The target is a Dabb family protein from Aeromonas simiae, possibly a single domain of it, and the binder is a nanobody of 113 residues. The binding site spans a helical stretch of the target and the strands beside it.

Target sequence: MIRQILLIEFAPATQSAEVAALRSAFLALPRQVPGVLSVECGIGDRPQEQGFSHSVLLTFADEAARLRCLNHPDRLALEAQLSRCTSRLAVFDYTLYPDDRVGTEQGG

Starting nanobody: DVQLVESGGGLVQPGGSLRLSCAASESNLGLYDMAWYRQGPGEQRELVAVISTRGLTSYADSVKGRFTISRDNAKNMVYLLMSNLRPEDTAVYYCNRPYYTPWGQGTQVTVSS

Computed backbone of the complex, before any changes:
Amino acid sequence: MIRQILLIEFAPATQSAEVAALRSAFLALPRQVPGVLSVECGIGDRPQEQGFSHSVLLTFADEAARLRCLNHPDRLALEAQLSRCTSRLAVFDYTLYPDDRVGTEQGG
Amino acid sequence: DVQLVESGGGLVQPGGSLRLSCAASESNLGLYDMAWYRQGPGEQRELVAVISTRGLTSYADSVKGRFTISRDNAKNMVYLLMSNLRPEDTAVYYCNRPYYTPWGQGTQVTVSS
Repeated sequence: MIRQILLIEFAPATQSAEVAALRSAFLALPRQVPGVLSVECGIGDRPQEQGFSHSVLLTFADEAARLRCLNHPDRLALEAQLSRCTSRLAVFDYTLYPDDRVGTEQGG
Repeated sequence: DVQLVESGGGLVQPGGSLRLSCAASESNLGLYDMAWYRQGPGEQRELVAVISTRGLTSYADSVKGRFTISRDNAKNMVYLLMSNLRPEDTAVYYCNRPYYTPWGQGTQVTVSS
């Protein structure tokens, strides 16, 4: 599995409706792009201390799914919207191996 | 800062071919996914091809089978081989890393009879 983390600082002029539209577009990706397994959107608890106010965590089945998502029209439209309303964006991709996680219960 | 320089564009007849090149002076392009984008007159910029750090490729439907993205990490270069060109392929072509904000000047491709 592959994870992608986006950390987002919105430009001061960004309206709440724009943030909501971006959230909705991210959350729709699993239905639109084969191999996008999950999307999570978060709001930072301490945005001034953390330097970013919002996060998105995407999970892909494999590298092919990640690349398919990157090239998908809906993702490209989303990235164009994001570019217009962010002052800072950090993107971090990594492969998640079985030994990189520990649960509190035997998962199903 | 990374400066991306696109080259290889020009005027070509329909059915012709061009090879675009992408170079960087202060970045190892081999560390990144690299992509070619294009922007036609009055249009939004669109991604046409992407190549991962491991060499896996993906293409927009409109260019699939006609365009080939490749990389030569030893020369720090990324290429776009365009074949069977159509008037609809007329655009300024840019290379970039996904999510990277600074854009180069691009290279103009004009397909006209």

Numbering is sequential along each chain and follows no antibody scheme. All structures were computed, and every change in binding reflects a model's assessment of the predicted interface, not a measurement.

At the start, the nanobody's CDR2 lay against the target's Glu63, Leu67, Leu70 and Asn71, CDR1 reached target Arg66, and CDR3 extended toward target Arg75, Glu79 and Val91. Each variant carried mutations in the nanobody and was compared with the reference, the best design up to that point.

## Variant 1

L56W + Y99V lowered predicted affinity, and the variant could not be placed reliably on the target. In CDR2, Leu56 had packed against target Glu63, Ala64 and Leu67. In CDR3, Tyr99 had hydrogen-bonded to target Gln4 and Arg75 and touched Leu70, Glu79 and Val91. Valine lacks that reach and the hydroxyl, though the bulky tryptophan may also have mattered.

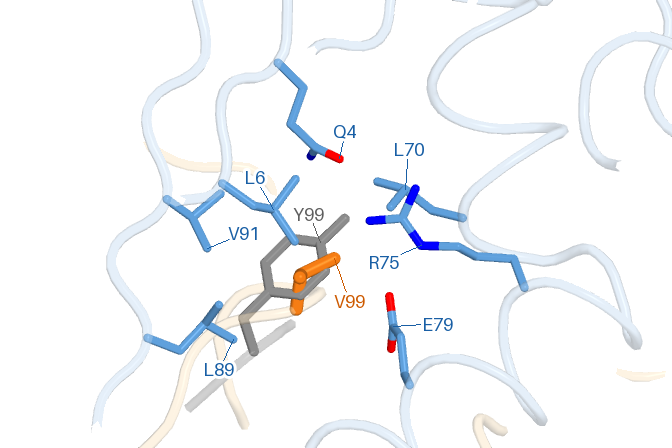
Y99V near target Gln4, Arg75, Glu79 and Val91, with the old side chain gray, the new one orange and target residues blue. Only one of the repeated predictions is pictured each time, with dashes for its possible hydrogen bonds; the text follows the consensus of the predictions, so the two can differ.

## Variant 2

D33Q + L56E was expected to be a weaker binder, with no dependable pose. Asp33 in CDR1 had formed a salt bridge with target Arg66, which neutral glutamine cannot make. The mutation at 56 also replaced a hydrophobic contact with a long, charged side chain.

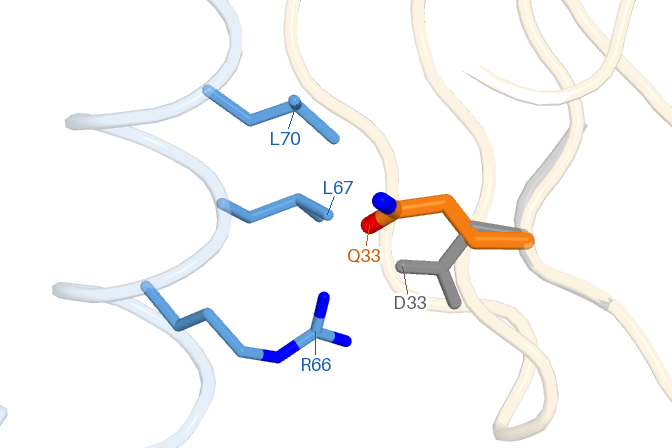
D33Q, overlaid on the reference pose, near target Arg66, Leu67 and Leu70.

## Variant 3

With Y59L + Y99W, predicted affinity increased greatly. Leu59 in CDR2 kept the backbone hydrogen bond to target Asn71. Trp99 gave up tyrosine's hydrogen bonds but packed against target Leu6, Phe26, Arg75, Glu79, Leu82, Leu89 and Val91, and its backbone bonded to Glu79, as did the nanobody's framework Tyr37. The larger ring plausibly filled a hydrophobic pocket, although it was not tested alone. This variant became the reference.

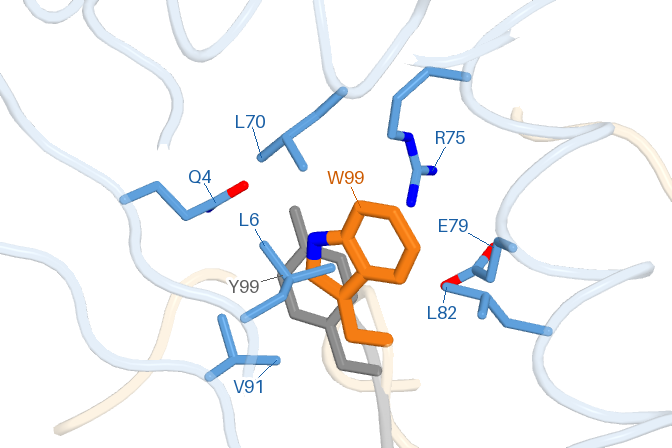
Y99W among target Leu6, Arg75, Glu79, Leu82 and Val91.

## Variant 4

V50F + S58E was expected to reduce affinity sharply and gave no clear binding mode. Both CDR2 residues had rested on target Leu67, with Ser58 also hydrogen-bonding to target Asn71. The longer replacements may have crowded the helix.

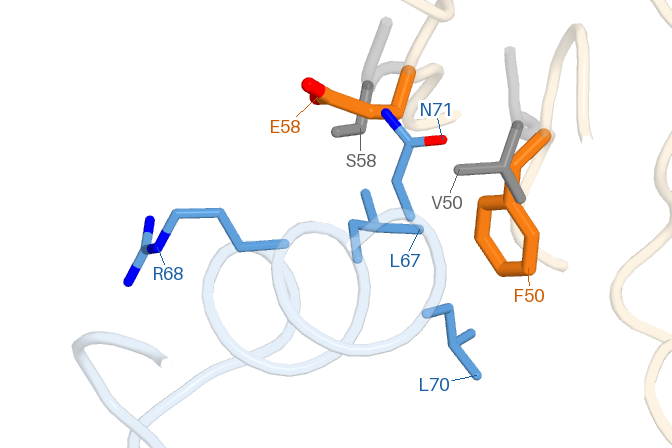
V50F + S58E beside target Leu67, Arg68, Leu70 and Asn71.

## Variant 5

Predicted affinity was higher for L56D + S58D + Y100F. Asp58 kept the contacts with target Leu67 and Asn71, added a backbone bond to Asn71 and packed against target Arg68, whose charge suits an acid. In CDR3, Tyr100 had only grazed target Glu79, whereas Phe100 packed on target Val91. These gains may have outweighed placing Asp56 near the like-charged target Glu63 and losing the backbone bond from nanobody Leu59. All three mutations were carried forward.

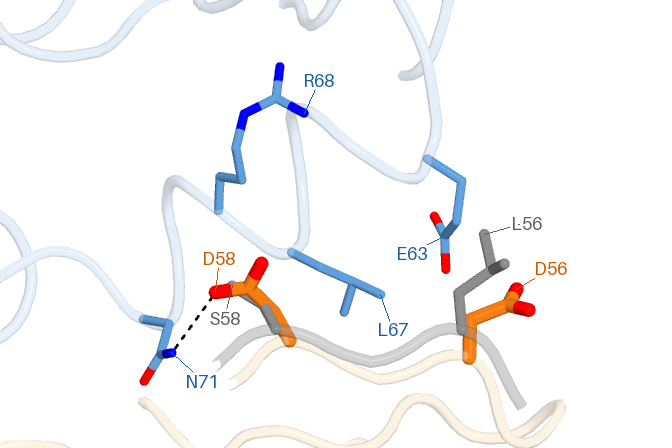
L56D + S58D near target Glu63, Leu67, Arg68 and Asn71.

## Variant 6

S52M + F100W was expected to be a much weaker binder, and its position on the target was uncertain. Ser52 in CDR2 had sat against target Leu67, and Phe100 against target Val91. Both replacements were larger, so either may have lacked room.

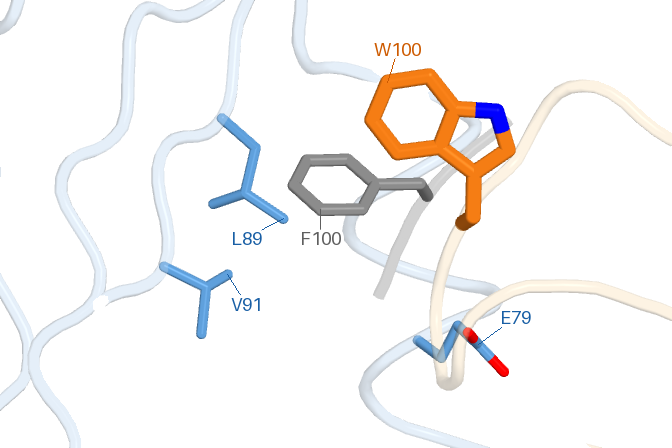
F100W, overlaid on the reference pose, near target Glu79, Leu89 and Val91.

## Variant 7

S52G + D58N was expected to enhance affinity. Gly52 only brushed target Glu63, Arg66 and Leu67, while Asn58 kept the hydrogen bonds to target Asn71 but left Arg68. Nanobody Phe100 gained a backbone bond to target Glu79, though Trp99 lost a hydrogen bond to target Gln4. These contacts do not readily explain the improvement. The variant became the reference.

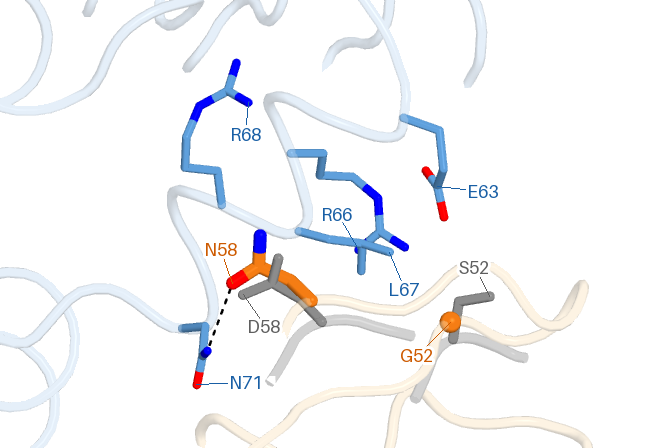
S52G + D58N near target Glu63, Arg66, Leu67, Arg68 and Asn71.

## Variant 8

Predicted affinity decreased steeply with D33L + T101E, and no reliable complex emerged. Leucine could not keep the salt bridge from Asp33 to target Arg66. Thr101 in CDR3 had scarcely met target Ser83, which makes the lost bridge the likelier, though unproven, cause.

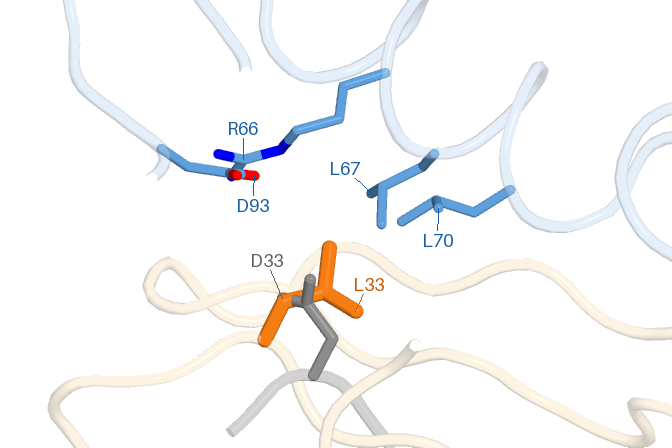
D33L near target Arg66, Leu67, Leu70 and Asp93.

## Variant 9

D56N + T57S left predicted affinity essentially unchanged, so the reference stayed. Asn56 still packed against target Glu63, now without the like charge, and Ser57 in CDR2 skimmed target Leu67 as threonine had. The apparent repulsion at 56 may therefore have cost little.

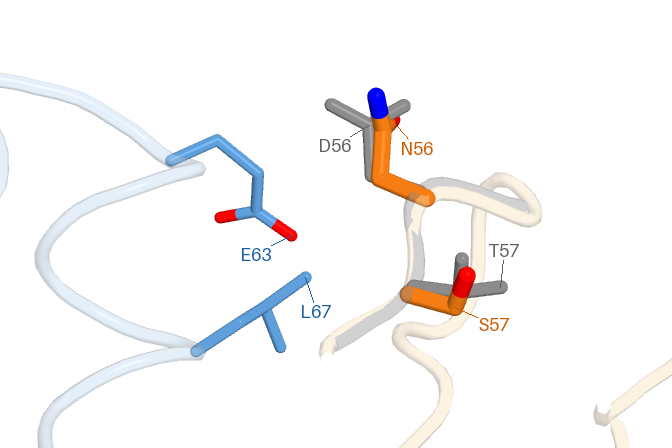
D56N + T57S beside target Glu63 and Leu67.

## Variant 10

For N58K + T101K, predicted affinity was far lower and the pose was unresolved. Asn58 had packed on target Leu67 and hydrogen-bonded to Asn71. Lysine probably suited that spot poorly, being long and positive near target Arg68, while the mutation at 101 removed little contact.

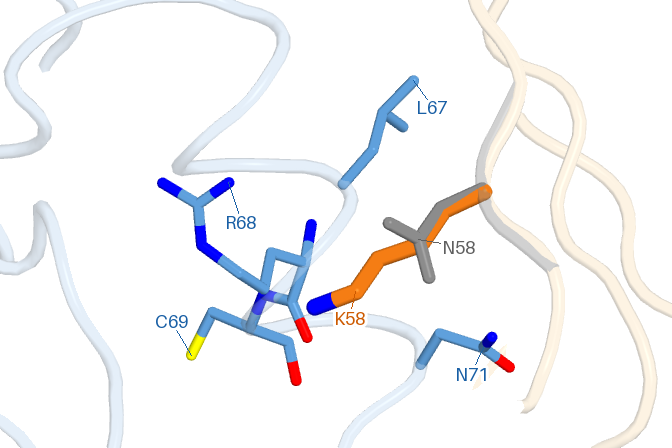
N58K, overlaid on the reference pose, near target Leu67, Arg68 and Asn71.

## Variant 11

T57V + L59P was expected to reduce affinity. Before and after, position 57 made only faint contact with target Leu67, and position 59 with target Asn71, so the contacts offer no explanation. Proline may have strained the backbone next to nanobody Asn58.

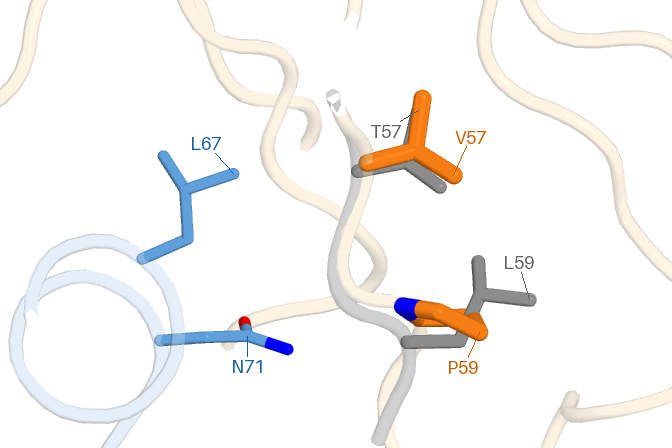
T57V + L59P beside target Leu67 and Asn71.

## Variant 12

G52S + N58Q + W99I brought a large decrease in predicted affinity, with no settled pose. Serine had been tolerated at 52 earlier. Glutamine lengthened the side chain that bonded to target Asn71, and isoleucine probably could not span the pocket that Trp99 had filled between target Leu6, Phe26 and Leu82.

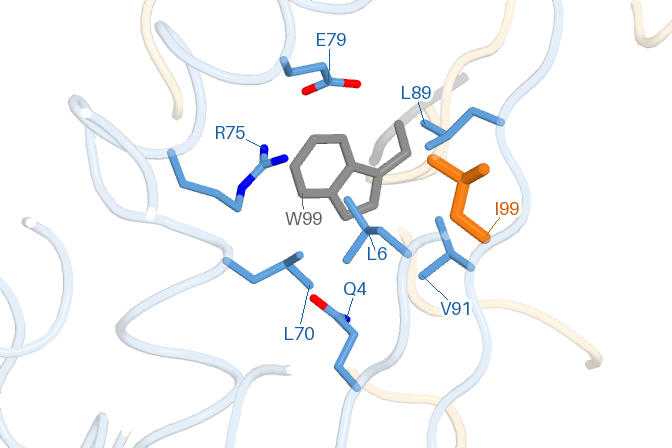
W99I, overlaid on the reference pose, near target Leu6, Arg75, Glu79 and Val91.

## Variant 13

N58S + W99Y was expected to be a far weaker binder and could not be positioned with confidence. Both mutations restored starting residues. Serine had bonded less extensively to target Asn71, and tyrosine had not packed against target Leu6, Phe26 or Leu82, so either reversal could have contributed.

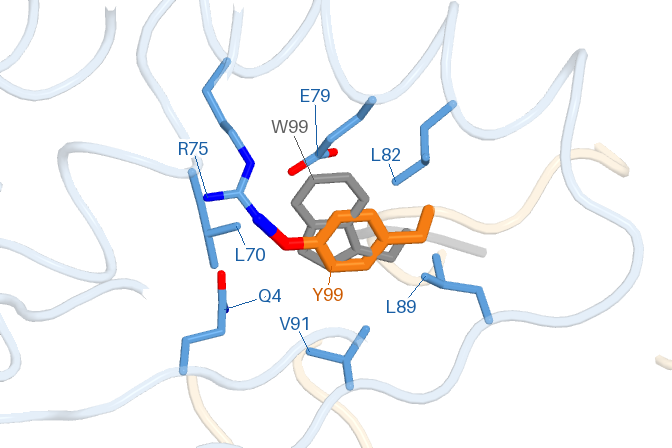
W99Y near target Gln4, Arg75, Glu79, Leu82 and Val91.

## Variant 14

Predicted affinity dropped heavily with N58K + F100M, leaving the binding mode undefined. Lysine again displaced the asparagine that bonded to target Asn71, and flexible methionine replaced Phe100, whose backbone had bonded to target Glu79. The repeated loss casts suspicion on lysine without isolating it.

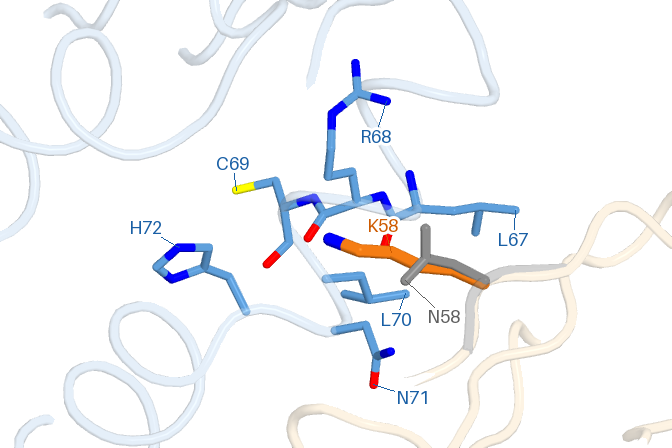
N58K, overlaid on the reference pose, near target Leu67, Arg68, Asn71 and His72.

## Variant 15

M34I + N58D was expected to be a stronger binder. Asp58 kept the bonds to target Asn71 and regained contact with Arg68. Nanobody Val50 recovered its packing on target Leu70 and Phe100 on target Val91, while Trp99 bonded to target Gln4 again but left Leu89.

Position 34 in CDR1 had no consistent target contact before or after, so any effect was probably indirect. Because the opposite exchange at 58 had also accompanied a predicted gain, aspartate cannot take sole credit. Both mutations entered the reference.

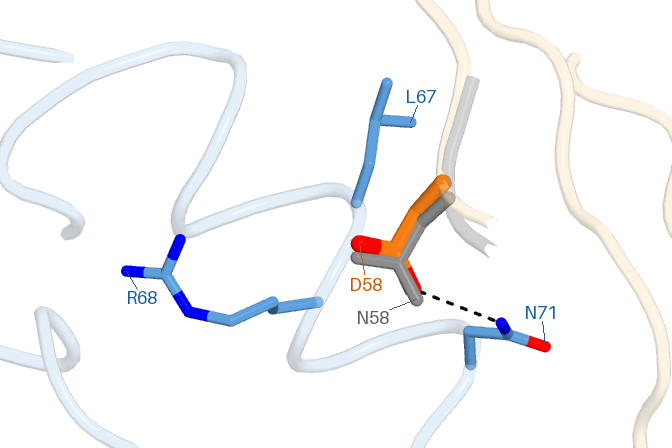
N58D beside target Leu67, Arg68 and Asn71.

## Variant 16

Predicted affinity was lower with D56A + F100Y. Ala56 shed the like charge but made only slight contact with target Glu63 and Leu67. Tyr100 kept the backbone bond to target Glu79 yet lost the packing on Val91, perhaps because its hydroxyl fitted that hydrophobic spot poorly.

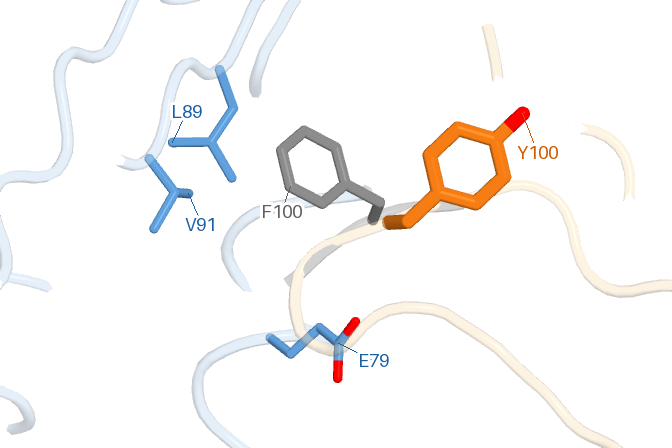
F100Y near target Glu79, Leu89 and Val91.

## Variant 17

D33Y + R54G was expected to reduce affinity greatly, and no trustworthy pose was found. Arg54 in CDR2 had only a marginal contact with target Thr95 by this stage. Asp33 had paired with target Arg66 and packed on Leu70, so replacing it with a bulky, neutral ring was the more likely problem.

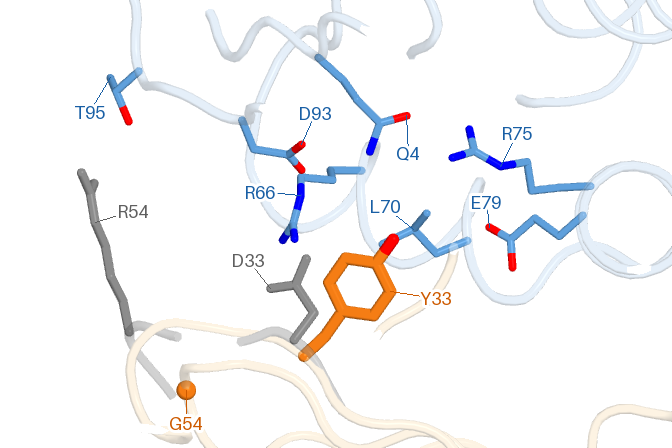
D33Y + R54G with target Arg66, Leu70, Asp93 and Thr95.

## Variant 18

With V50L + D56F, predicted affinity decreased by a wide margin. Leu50 still packed on target Leu67 and Leu70 but no longer on Asn71, and Phe56 lay against target Glu63. Nanobody Asp58 lost its backbone bond to Asn71, Asp33 left target Leu70, and Tyr37 left target Leu76. The larger side chains may have shifted the nanobody on the helix.

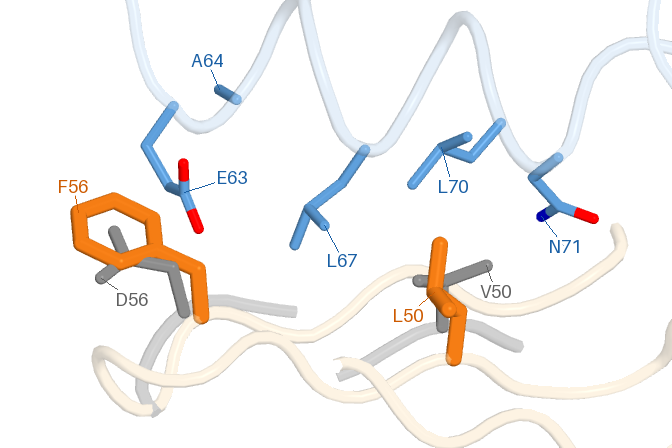
V50L + D56F beside target Glu63, Leu67, Leu70 and Asn71.

## Variant 19

D58Q + P98Y + F100R was expected to be a much weaker binder and had no convincing pose. Asp58 had bonded to target Asn71, Pro98 in CDR3 had rested on target Leu70, and Phe100 on target Val91. Added length, bulk and charge, respectively, could each have disrupted these contacts.

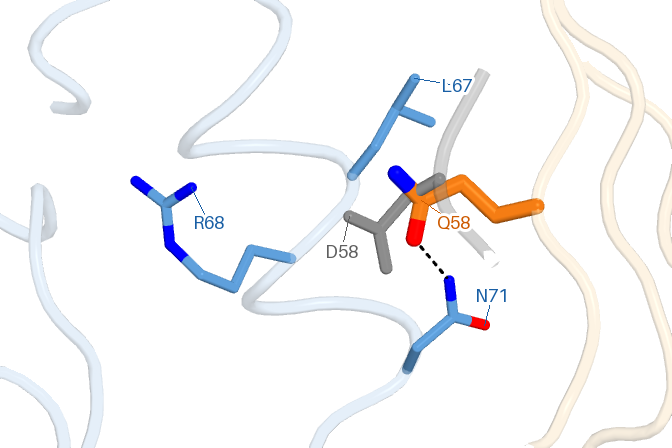
D58Q near target Leu67, Arg68 and Asn71.

## What the predictions favor

The best design was variant 15, carrying M34I + S52G + L56D + S58D + Y59L + Y99W + Y100F. Its predicted affinity was far higher than that of the starting nanobody, and its interface was modelled with confidence.

Final nanobody: DVQLVESGGGLVQPGGSLRLSCAASESNLGLYDIAWYRQGPGEQRELVAVIGTRGDTDLADSVKGRFTISRDNAKNMVYLLMSNLRPEDTAVYYCNRPWFTPWGQGTQVTVSS

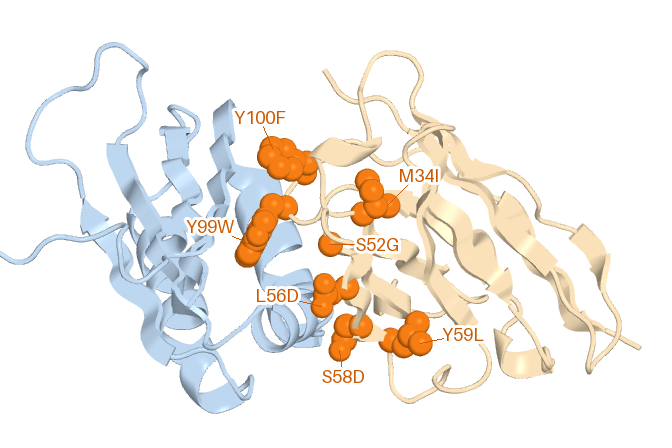
The final complex, with the target pale blue, the nanobody pale orange and side chains that differ from the start as orange spheres.

Since mutations always came in groups, the preferences at individual positions are inferences. In CDR3, the predictions favor tryptophan at 99 for the pocket lined by target Leu6, Phe26, Leu82 and Val91, flanked by Pro98 on target Leu70 and Phe100 on Val91. In CDR1, they favor Asp33 paired with target Arg66.

Along the helix, they favor compact side chains: valine at 50, glycine or serine at 52, and aspartate or asparagine at 56 and 58, with 58 hydrogen-bonding to target Asn71. The nanobody's framework Tyr37 and Leu47 complete the interface by packing on target Leu76.

The changes to avoid are those that accompanied lower predicted affinity: removing the acid at 33, shrinking 99, replacing phenylalanine at 100, adding bulk at 50, 52 or 56, placing a long side chain at 58, and possibly introducing proline at 59.